The target is the acyl-coenzyme A thioesterase PaaI from Escherichia coli.

Target sequence: SHKAWQNAHAMYENDACAKALGIDIISMDEGFAVVTMTVTAQMLNGHQSCHGGQLFSLADTAFAYACNSQGLAAVASACTIDFLRPGFAGDTLTATAQVRHQGKQTGVYDIEIVNQQQKTVALFRGKSHRIGGTITGEA

Starting nanobody, numbered sequentially along its chain: QVQLVETGGGLVQPGGSLRLSCTASGFFISLTTMNWVRQAPGKGLEWLSGIRSSDDIGYYADSVKGRFTISRDNAKNTLYLQMNSLQPDDTAVYFCARLVNPGIPSPHAYWGQGTQVTVSS

Folding the sequences together gives this model.
Amino acid sequence: SHKAWQNAHAMYENDACAKALGIDIISMDEGFAVVTMTVTAQMLNGHQSCHGGQLFSLADTAFAYACNSQGLAAVASACTIDFLRPGFAGDTLTATAQVRHQGKQTGVYDIEIVNQQQKTVALFRGKSHRIGGTITGEA
Amino acid sequence: QVQLVETGGGLVQPGGSLRLSCTASGFFISLTTMNWVRQAPGKGLEWLSGIRSSDDIGYYADSVKGRFTISRDNAKNTLYLQMNSLQPDDTAVYFCARLVNPGIPSPHAYWGQGTQVTVSS
């Protein structure tokens, strides 16, 4: 939606983490976000697979854009991740965030990371907490 | 709905210049990597240039480096390709595209309809 994209635009402007990881925002709707990242050599652990922390950051980015998509400022309060398949240098990873429940203050979101072969790399669940105020400063 | 509309193609003499434009709707080009790709008659797709969301640095295929310049105007949600020193083998349909990774199919990739560039004396 237009509102979801406006909130994503405002968030991305100062999102140093997403920029440093090379994360693109490719789809937005209310309670929904799709983001992508290419695994670089600097993201690899000692076993030559994508570091779990980098997978977490990708999923958390998708989560953040989804839970802020309606404009009410929200932060993560709890997150869990299951690592199901390794990522490798050169892989294009796609994280899709989808709201499961949104109350007045607390939301629950599921995020799936897939690779370029559409195989699941990780599953993530985030609990959001609305902190008051808006993303853009508009009503 | 996502829409990409290319303009600026046409007939130009060898050595000439053209500027292609691509106006996007349904998303912000500043948040994603944008690309130019061409298809010459009877040939496959050739990636030419990209500009990433994380910086404003243009990336180029060797075949066009030094002659073509990618840029964008985020306020107008418009991507540009300045093409200089055009030669007959630059004749092609030129597409702007939002690609997840060039050369890798994705359900999130989106293409414009293309604009014809013809270079002939």
């Amino acid at each position: 939606s237009h509102k979801a994209w406006q909130n994503a635009h405002a968030m991305y402007e100062n999102d140093a983490c997403a920029k440093a990881l090379g994360i693109d925002i490719i789809s937005m709707d209310e309670g929904f976000a799709v983001v992508t990242m290419t695994v670089t050599a600097q993201m690899l652990n000692g076993h030559q697979s994508c570091h779990g922390g980098q997978l977490f950051s990708l999923a958390d980015t998708a989560f953040a854009y989804a839970c802020n998509s309606q404009g009410l400022a929200a932060v993560a309060s709890a997150c869990t991740i299951d690592f199901l398949r390794p990522g490798f240098a050169g892989d294009t990873l796609t994280a899709t965030a989808q709201v499961r429940h949104q109350g007045k203050q607390t939301g629950v979101y599921d995020i799936e990371i897939v690779n370029q072969q559409q195989k699941t790399v990780a599953l993530f669940r985030g609990k959001s907490h609305r902190i008051g105020g808006t993303i853009t400063g508009e009503a | 709905q996502v829409q990409l509309v290319e303009t600026g193609g046409g007939l130009v003499q060898p050595g000439g210049s053209l500027r292609l434009s691509c106006t996007a709707s349904g998303f912000f080009i500043s948040l994603t990597t944008m690309n130019w790709v061409r298809q010459a008659p009877g040939k496959g797709l050739e990636w030419l240039s990209g500009i990433r969301s994380s910086d404003d640095i243009g990336y180029y295929a060797d075949s066009v480096k030094g002659r073509f310049t990618i840029s964008r105007d985020n306020a107008k949600n418009t991507l540009y390709l300045q093409m200089n020193s055009l030669q007959p083998d630059d004749t092609a349909v030129y597409f702007c595209a939002r690609l997840v990774n060039p050369g890798i199919p994705s359900p999130h990739a989106y293409w414009g309809q293309g604009t014809q560039v013809t270079v002939s004396s």

Every structure and every effect on binding described here comes from computation, not experiment.

## Step 1: G26V/S53A/S106N

In the starting nanobody, the first reference, Gly26 hydrogen-bonds through its backbone to target Trp5, Ser53 hydrogen-bonds to target Tyr12 and Asp24, and Ser106 has no lasting contact. Does G26V/S53A/S106N make a better binder?

No, it is predicted to be poorer and is dropped. Val26 only grazes Trp5, Ala53 rests against Tyr12, and Asn106 brushes target Gln118. Binder Asn101 also leaves target Thr92. Losing hydrogen bonds with little new packing may be the cause.

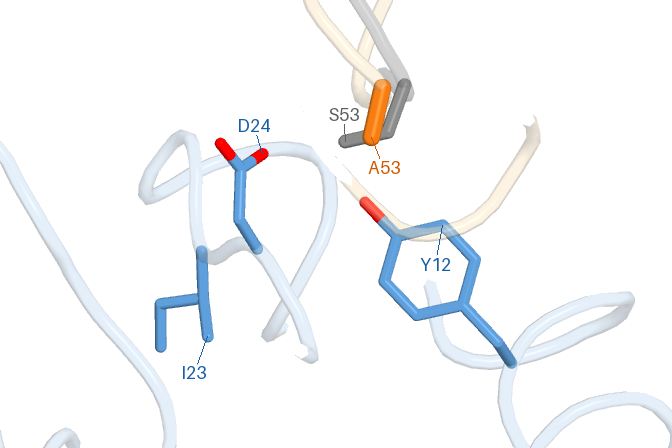
S53A beside target Tyr12, Ile23 and Asp24, with the old side chain gray, the new one orange and the target blue. Dashes in these pictures mark polar contacts in a single prediction; the text goes by what most predictions agree on, which may be fewer bonds.

## Step 2: S53A/I57T/S106N

Of binder Ser53, Ile57 and Ser106, only Ser53 engages the target, at Tyr12 and Asp24. Is S53A/I57T/S106N harmful or helpful?

Neither: predicted binding is about the same, and the reference stays. Ala53 still meets Tyr12, while Thr57 and Asn106 find no partner. The hydrogen bonds of Ser53 appear dispensable.

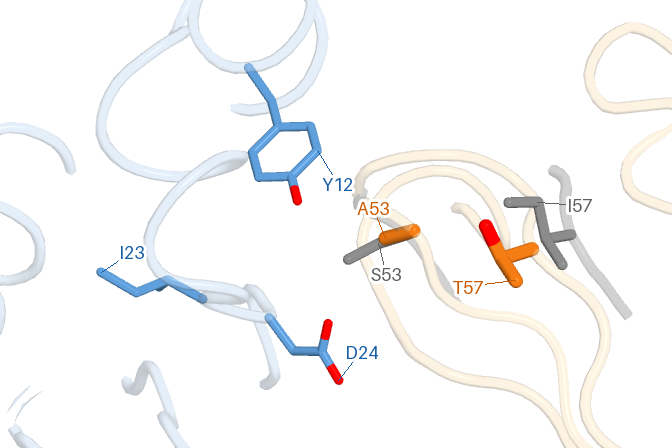
S53A and I57T, with target Tyr12, Ile23 and Asp24.

## Step 3: I29V/S53A/D56G/N101G

Binder Ser53 bonds to target Tyr12 and Asp24, and Asn101 to target Thr92; Ile29 and Asp56 lack stable contacts. Does I29V/S53A/D56G/N101G leave binding unchanged?

No, predicted binding rises, and this becomes the reference. Ala53 lies against Tyr12 and Gly101 just skims Thr92. The contacts do not explain the gain, and no single change can be credited.

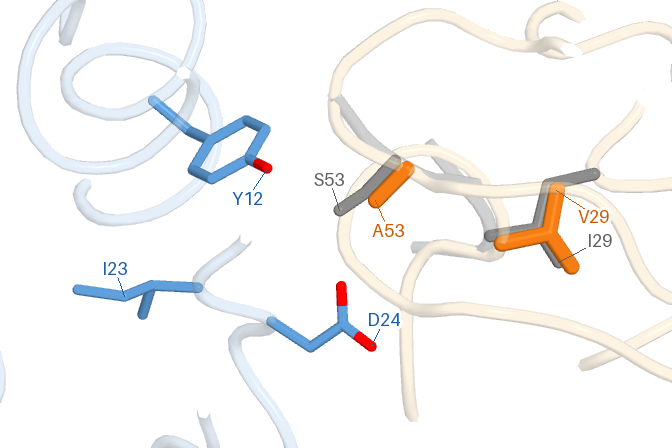
S53A and I29V, with target Tyr12, Ile23 and Asp24.

## Step 4: F28H/L31H/T33H/S54E

Binder Phe28 and Leu31 cover the target helix around Trp5 and His9, Thr33 bonds to target Asp24, and Ser54 meets target Lys19. Is F28H/L31H/T33H/S54E an improvement?

No, it is predicted to be far poorer and is discarded. The binder can no longer be placed reliably. Polar histidines may suit the helix's nonpolar face badly, though any of the changes could contribute.

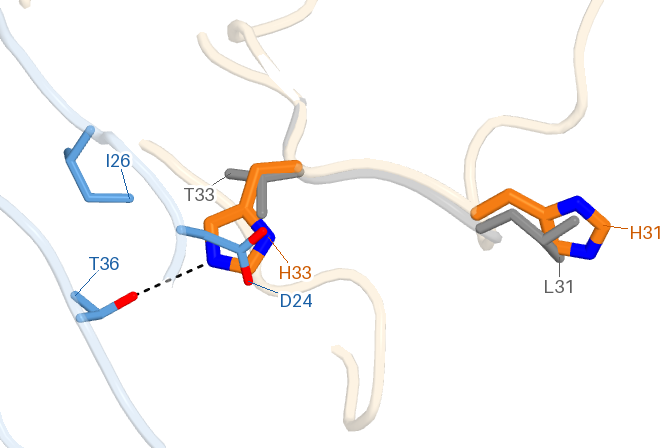
L31H and T33H, with the old binder overlaid on the new pose, and target Asp24, Ile26 and Thr36.

## Step 5: G26V/P105N

Binder Gly26 offers target Trp5 a backbone hydrogen bond, and Pro105 has no regular partner. Does G26V/P105N help or harm the complex?

It helps in the prediction and becomes the reference. Val26 now nestles against Trp5, and binder Val100 gains contact with target Ile26. Valine against the indole ring is a plausible reason, although P105N comes with it. Context seems to matter, since this packing hardly forms in step 1.

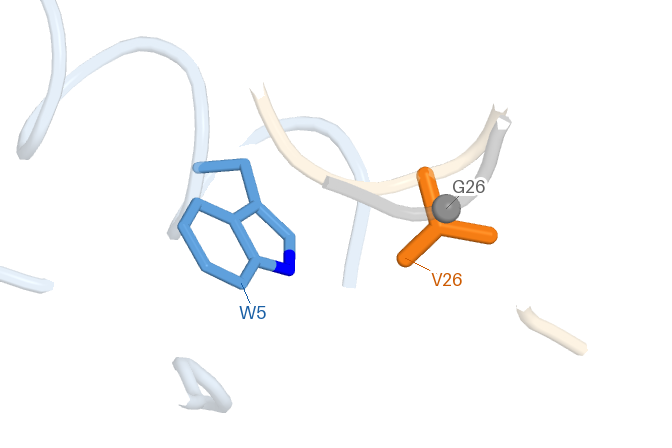
G26V beside target Trp5.

## Step 6: V26W/L31I/R98S/G101Y

Binder Val26 touches target Trp5, Leu31 spans the target's helix and Ile25, Arg98 bonds to the backbone of target Ile26, and Gly101 skims target Thr92. Is binding the same after V26W/L31I/R98S/G101Y?

No, computed binding falls sharply, and the reference stands. Trp26 shifts to target Ser1 and His2, Ile31 keeps leucine's contacts, and Ser98 scarcely reaches Ile26. Binder Thr33 also loses its backbone bond to target Asp24. Tyr101 meets target Thr92, Gln116 and Gln118, apparently too little to offset the lost anchors.

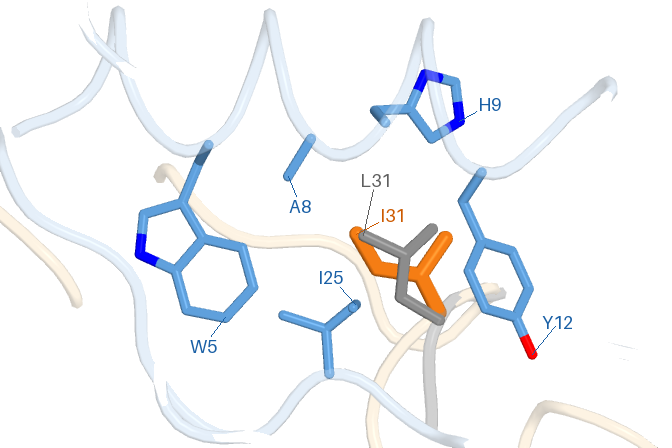
L31I among target Trp5, Ala8, His9, Tyr12 and Ile25.

## Step 7: D55G/I57T/G103D

Binder Asp55, Ile57 and Gly103 make no lasting contact with the target. Does D55G/I57T/G103D beat the reference?

No, it is modelled as a poorer binder and set aside. The new residues find no partners either, but binder Val26 loses its packing against target Trp5. The effect is presumably indirect.

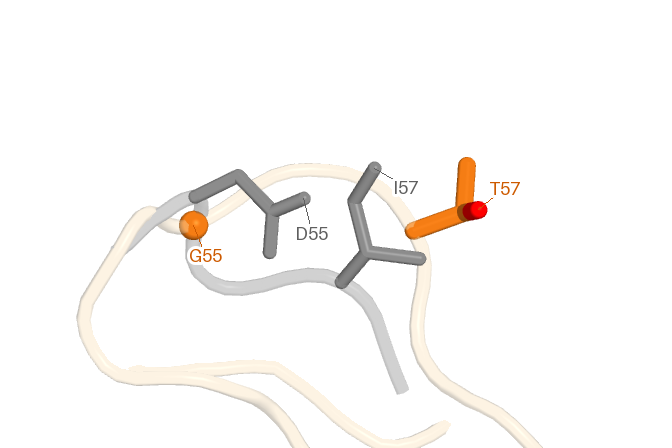
D55G and I57T, with no target residue near enough to draw.

## Step 8: V26G/T33S/A53S/S106N

Binder Val26, Thr33 and Ala53 meet target Trp5, Asp24 and Tyr12 respectively, while Ser106 is unengaged. Is V26G/T33S/A53S/S106N helpful or harmful?

Harmful, by prediction, so it is not kept. Gly26 and Ser53 regain their original hydrogen bonds, Ser33 keeps threonine's, and Asn106 grazes target Gln118. Valine's packing on Trp5 disappears, however, as does that of binder Val100 on target Ile26. Nonpolar contact may matter more here than added hydrogen bonds.

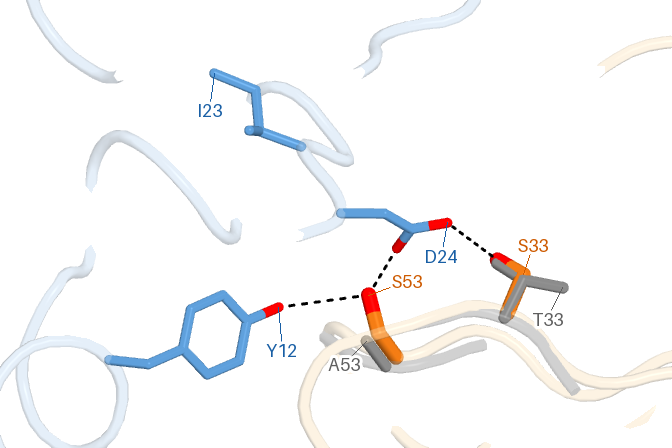
A53S and T33S, with target Tyr12, Ile23 and Asp24.

## Step 9: I57T/P102G/G103D

Binder Pro102 brushes target Thr92, while Ile57 and Gly103 have no stable partners. Does I57T/P102G/G103D leave binding as it is?

No, predicted binding rises slightly, making this the reference. None of the new residues holds onto the target, so the contacts offer no explanation. Step 7 shares I57T/G103D, which suggests that D55G hurts, P102G helps, or both.

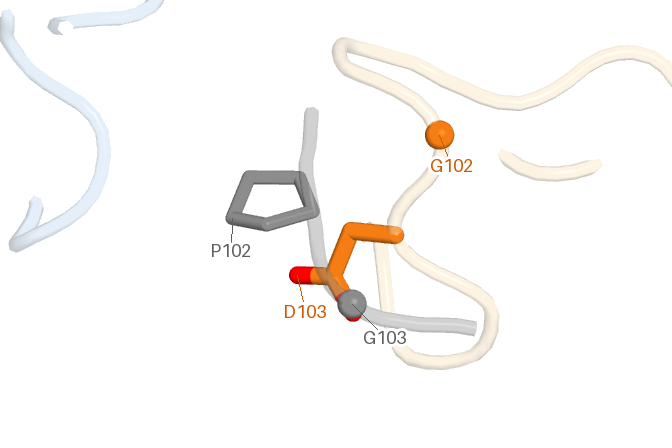
P102G and G103D, with the old binder overlaid on the new pose and no target residue near enough to draw.

## Step 10: T32N/V100L/G101L

Binder Thr32 lies against target Asp24, Val100 against target Ile26 and Thr36, and Gly101 near target Thr92. Is the T32N/V100L/G101L version the better binder?

No, it is expected to be much poorer and is rejected. No dependable bound arrangement emerges. All three side chains grow, so crowding against the target's strands is one possible cause.

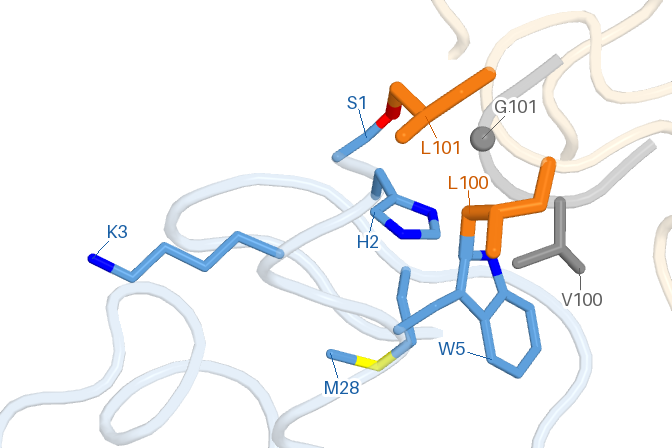
V100L and G101L, with the old binder overlaid on the new pose, and target Ser1, His2, Lys3, Trp5 and Met28.

## Step 11: F28Y/T33K/P107T/H108I

Binder Phe28 covers target Trp5, Gln6 and His9, and Thr33 bonds to target Asp24. Binder Pro107 grazes target Gln118, and His108 rests on target Ile26 and Val34. Does F28Y/T33K/P107T/H108I harm or help?

It does great harm in the model, and the reference remains. Tyr28 keeps Trp5 and His9, but Lys33 hardly reaches Asp24, and Thr107 and Ile108 lack stable contacts. Lysine's opposite charge seems no substitute for threonine's short-range hydrogen bonds, and losing the histidine's packing probably adds to the cost.

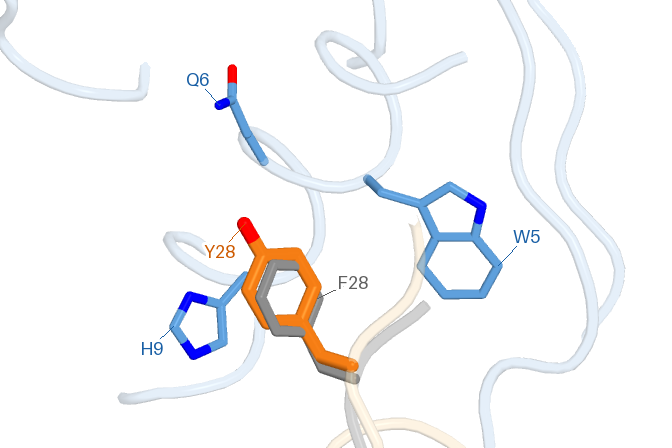
F28Y beside target Trp5, Gln6 and His9.

## Step 12: V26G/D55G

Binder Val26 sits against target Trp5, and Asp55 has no regular partner. Is binding unaffected by V26G/D55G?

No, predicted binding drops, and the pair is discarded. Gly26 returns to a backbone bond with Trp5, Gly55 stays unengaged, and binder Val100 and His108 both lose target Ile26. Valine may help seat the wider interface, though D55G, also present in step 7, could share the blame.

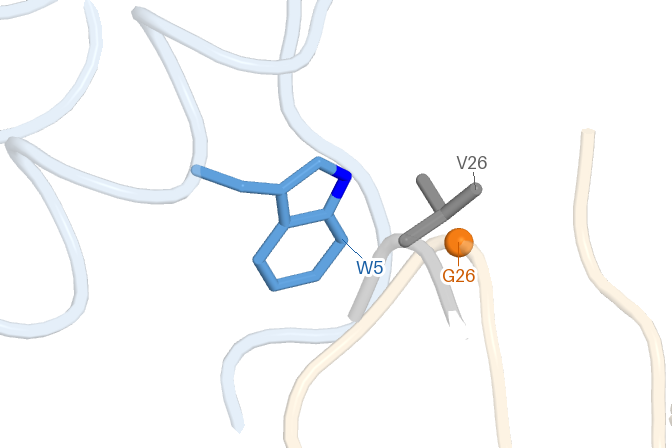
V26G beside target Trp5.

## Step 13: F28N/S54W

Binder Phe28 lies across target Trp5, Gln6 and His9, and Ser54 touches target Lys19. Does F28N/S54W improve on the reference?

No, it is predicted to be far poorer and is not kept. Its position on the target is uncertain. Asparagine gives up a broad aromatic surface, and tryptophan may be too bulky for serine's place; either could be responsible.

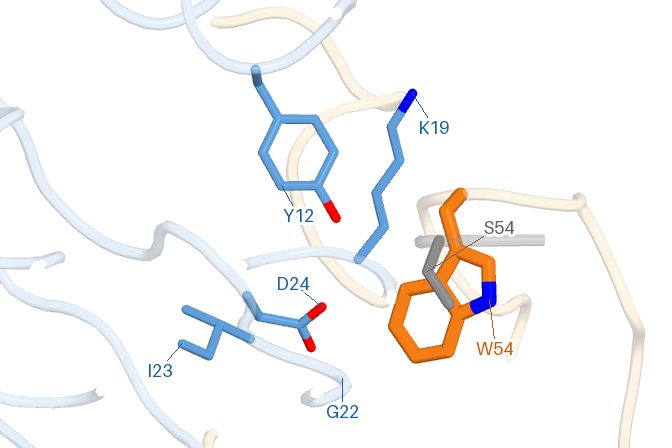
S54W, with target Tyr12, Lys19, Gly22, Ile23 and Asp24.

## Step 14: T33S/A53S

Binder Thr33 bonds to target Asp24, while Ala53 now only brushes target Tyr12 and Asp24. Is T33S/A53S good or bad for the complex?

The computed effect is harmful, so the reference holds. Ser33 preserves the bonds to Asp24, and Ser53 adds bonds to Tyr12 and Asp24. The contacts do not explain the loss; perhaps threonine's methyl group steadies the site, or burying another hydroxyl costs more than it returns.

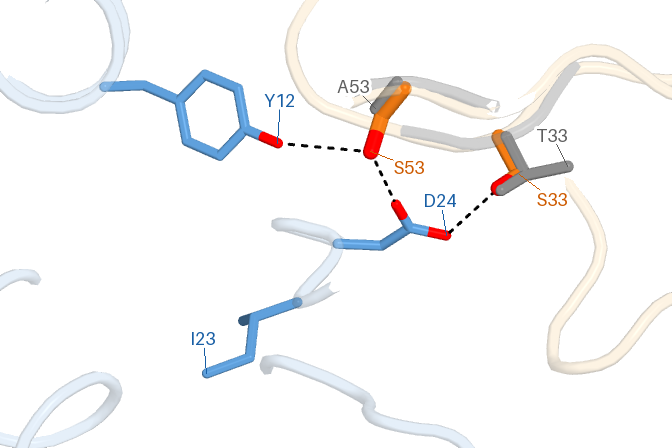
A53S and T33S, with target Tyr12, Ile23 and Asp24.

## Step 15: V26G/A53G/G101N/H108T

Binder Val26 meets target Trp5, and His108 meets target Ile26 and Val34. Ala53 skims target Tyr12 and Asp24, and Gly101 target Thr92. Does binding hold steady with V26G/A53G/G101N/H108T?

No, predicted binding falls steeply, and the variant is dropped. Gly26 and Asn101 recover their hydrogen bonds and Gly53 stays in light contact, but Thr108 misses Val34. Binder Thr32, Ser54 and Arg98 also lose packing, suggesting a generally looser fit.

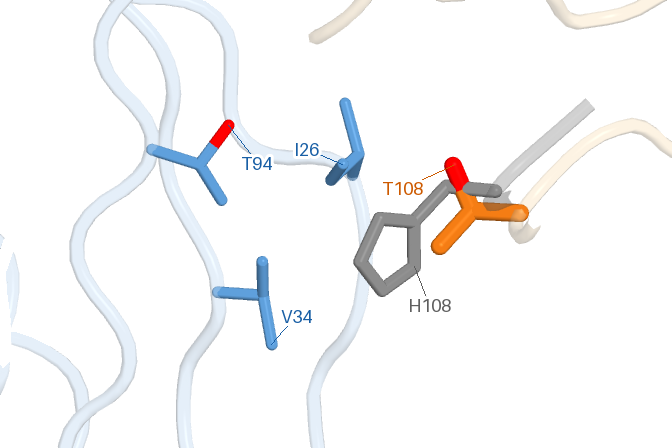
H108T, with target Ile26, Val34 and Thr94.

## Step 16: V26G/T33S/S106N

Binder Val26 rests on target Trp5, Thr33 bonds to target Asp24, and Ser106 is unengaged. Does V26G/T33S/S106N bind better than the reference?

No, it is predicted to bind less well and is set aside. Gly26 bonds to Trp5, Ser33 holds Asp24, and Asn106 grazes target Thr94 and Gln118. Binder Thr32 slips from Asp24, and binder Arg98 and Val100 lose packing on target Ile26, which probably contributes.

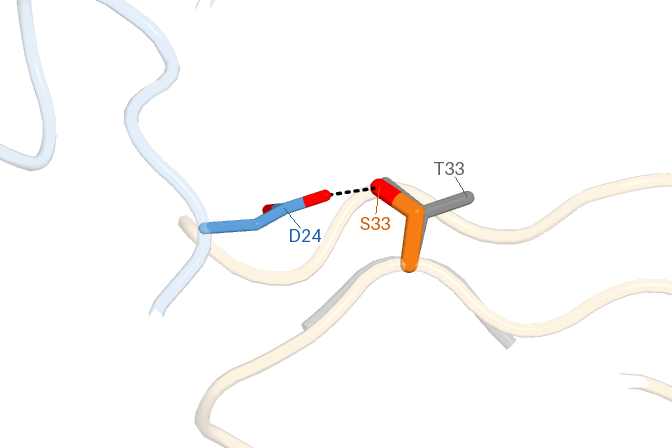
T33S beside target Asp24.

## What does this target want from a binder?

The best design comes from step 9 and carries G26V/I29V/S53A/D56G/I57T/N101G/P102G/G103D/P105N. It is predicted to bind far better than the start, with a confidently modelled interface.

Final sequence: QVQLVETGGGLVQPGGSLRLSCTASVFFVSLTTMNWVRQAPGKGLEWLSGIRASDGTGYYADSVKGRFTISRDNAKNTLYLQMNSLQPDDTAVYFCARLVGGDINSPHAYWGQGTQVTVSS

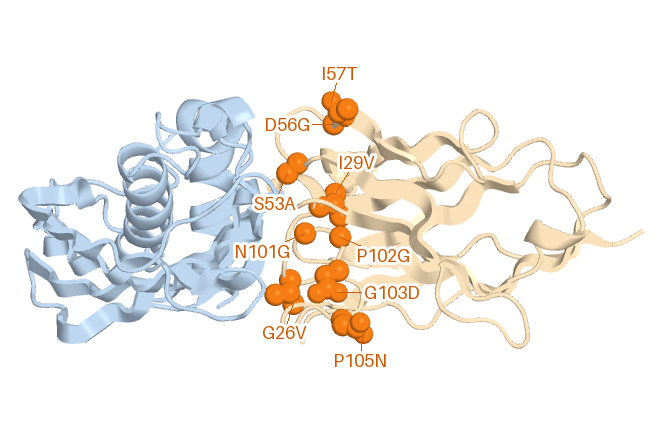
The whole final complex, with the target pale blue, the binder pale orange and side chains that differ from the start as orange spheres.

The predictions favor nonpolar cover for the target helix from Trp5 to Tyr12, supplied by binder Val26, Phe27, Phe28 and Leu31. Along the neighbouring target strand, they favor hydrogen bonds from binder Thr33 to Asp24, from the Leu31 backbone to Ile25, and from the long Arg98 side chain to the Ile26 backbone. The binder's compact Val100 and the ring of His108 cover target Ile26, Val34 and Thr36, while its small Thr32 and Ser54 fit against target Asp24 and Lys19.

Designs fare worse in the predictions when they restore glycine at binder position 26, place it at 55, or replace Phe28, Thr33, Arg98 or His108, though these changes are only tested in combinations. Extra hydrogen bonds from binder positions 53 and 101 appear unnecessary, and not worth any loss of packing.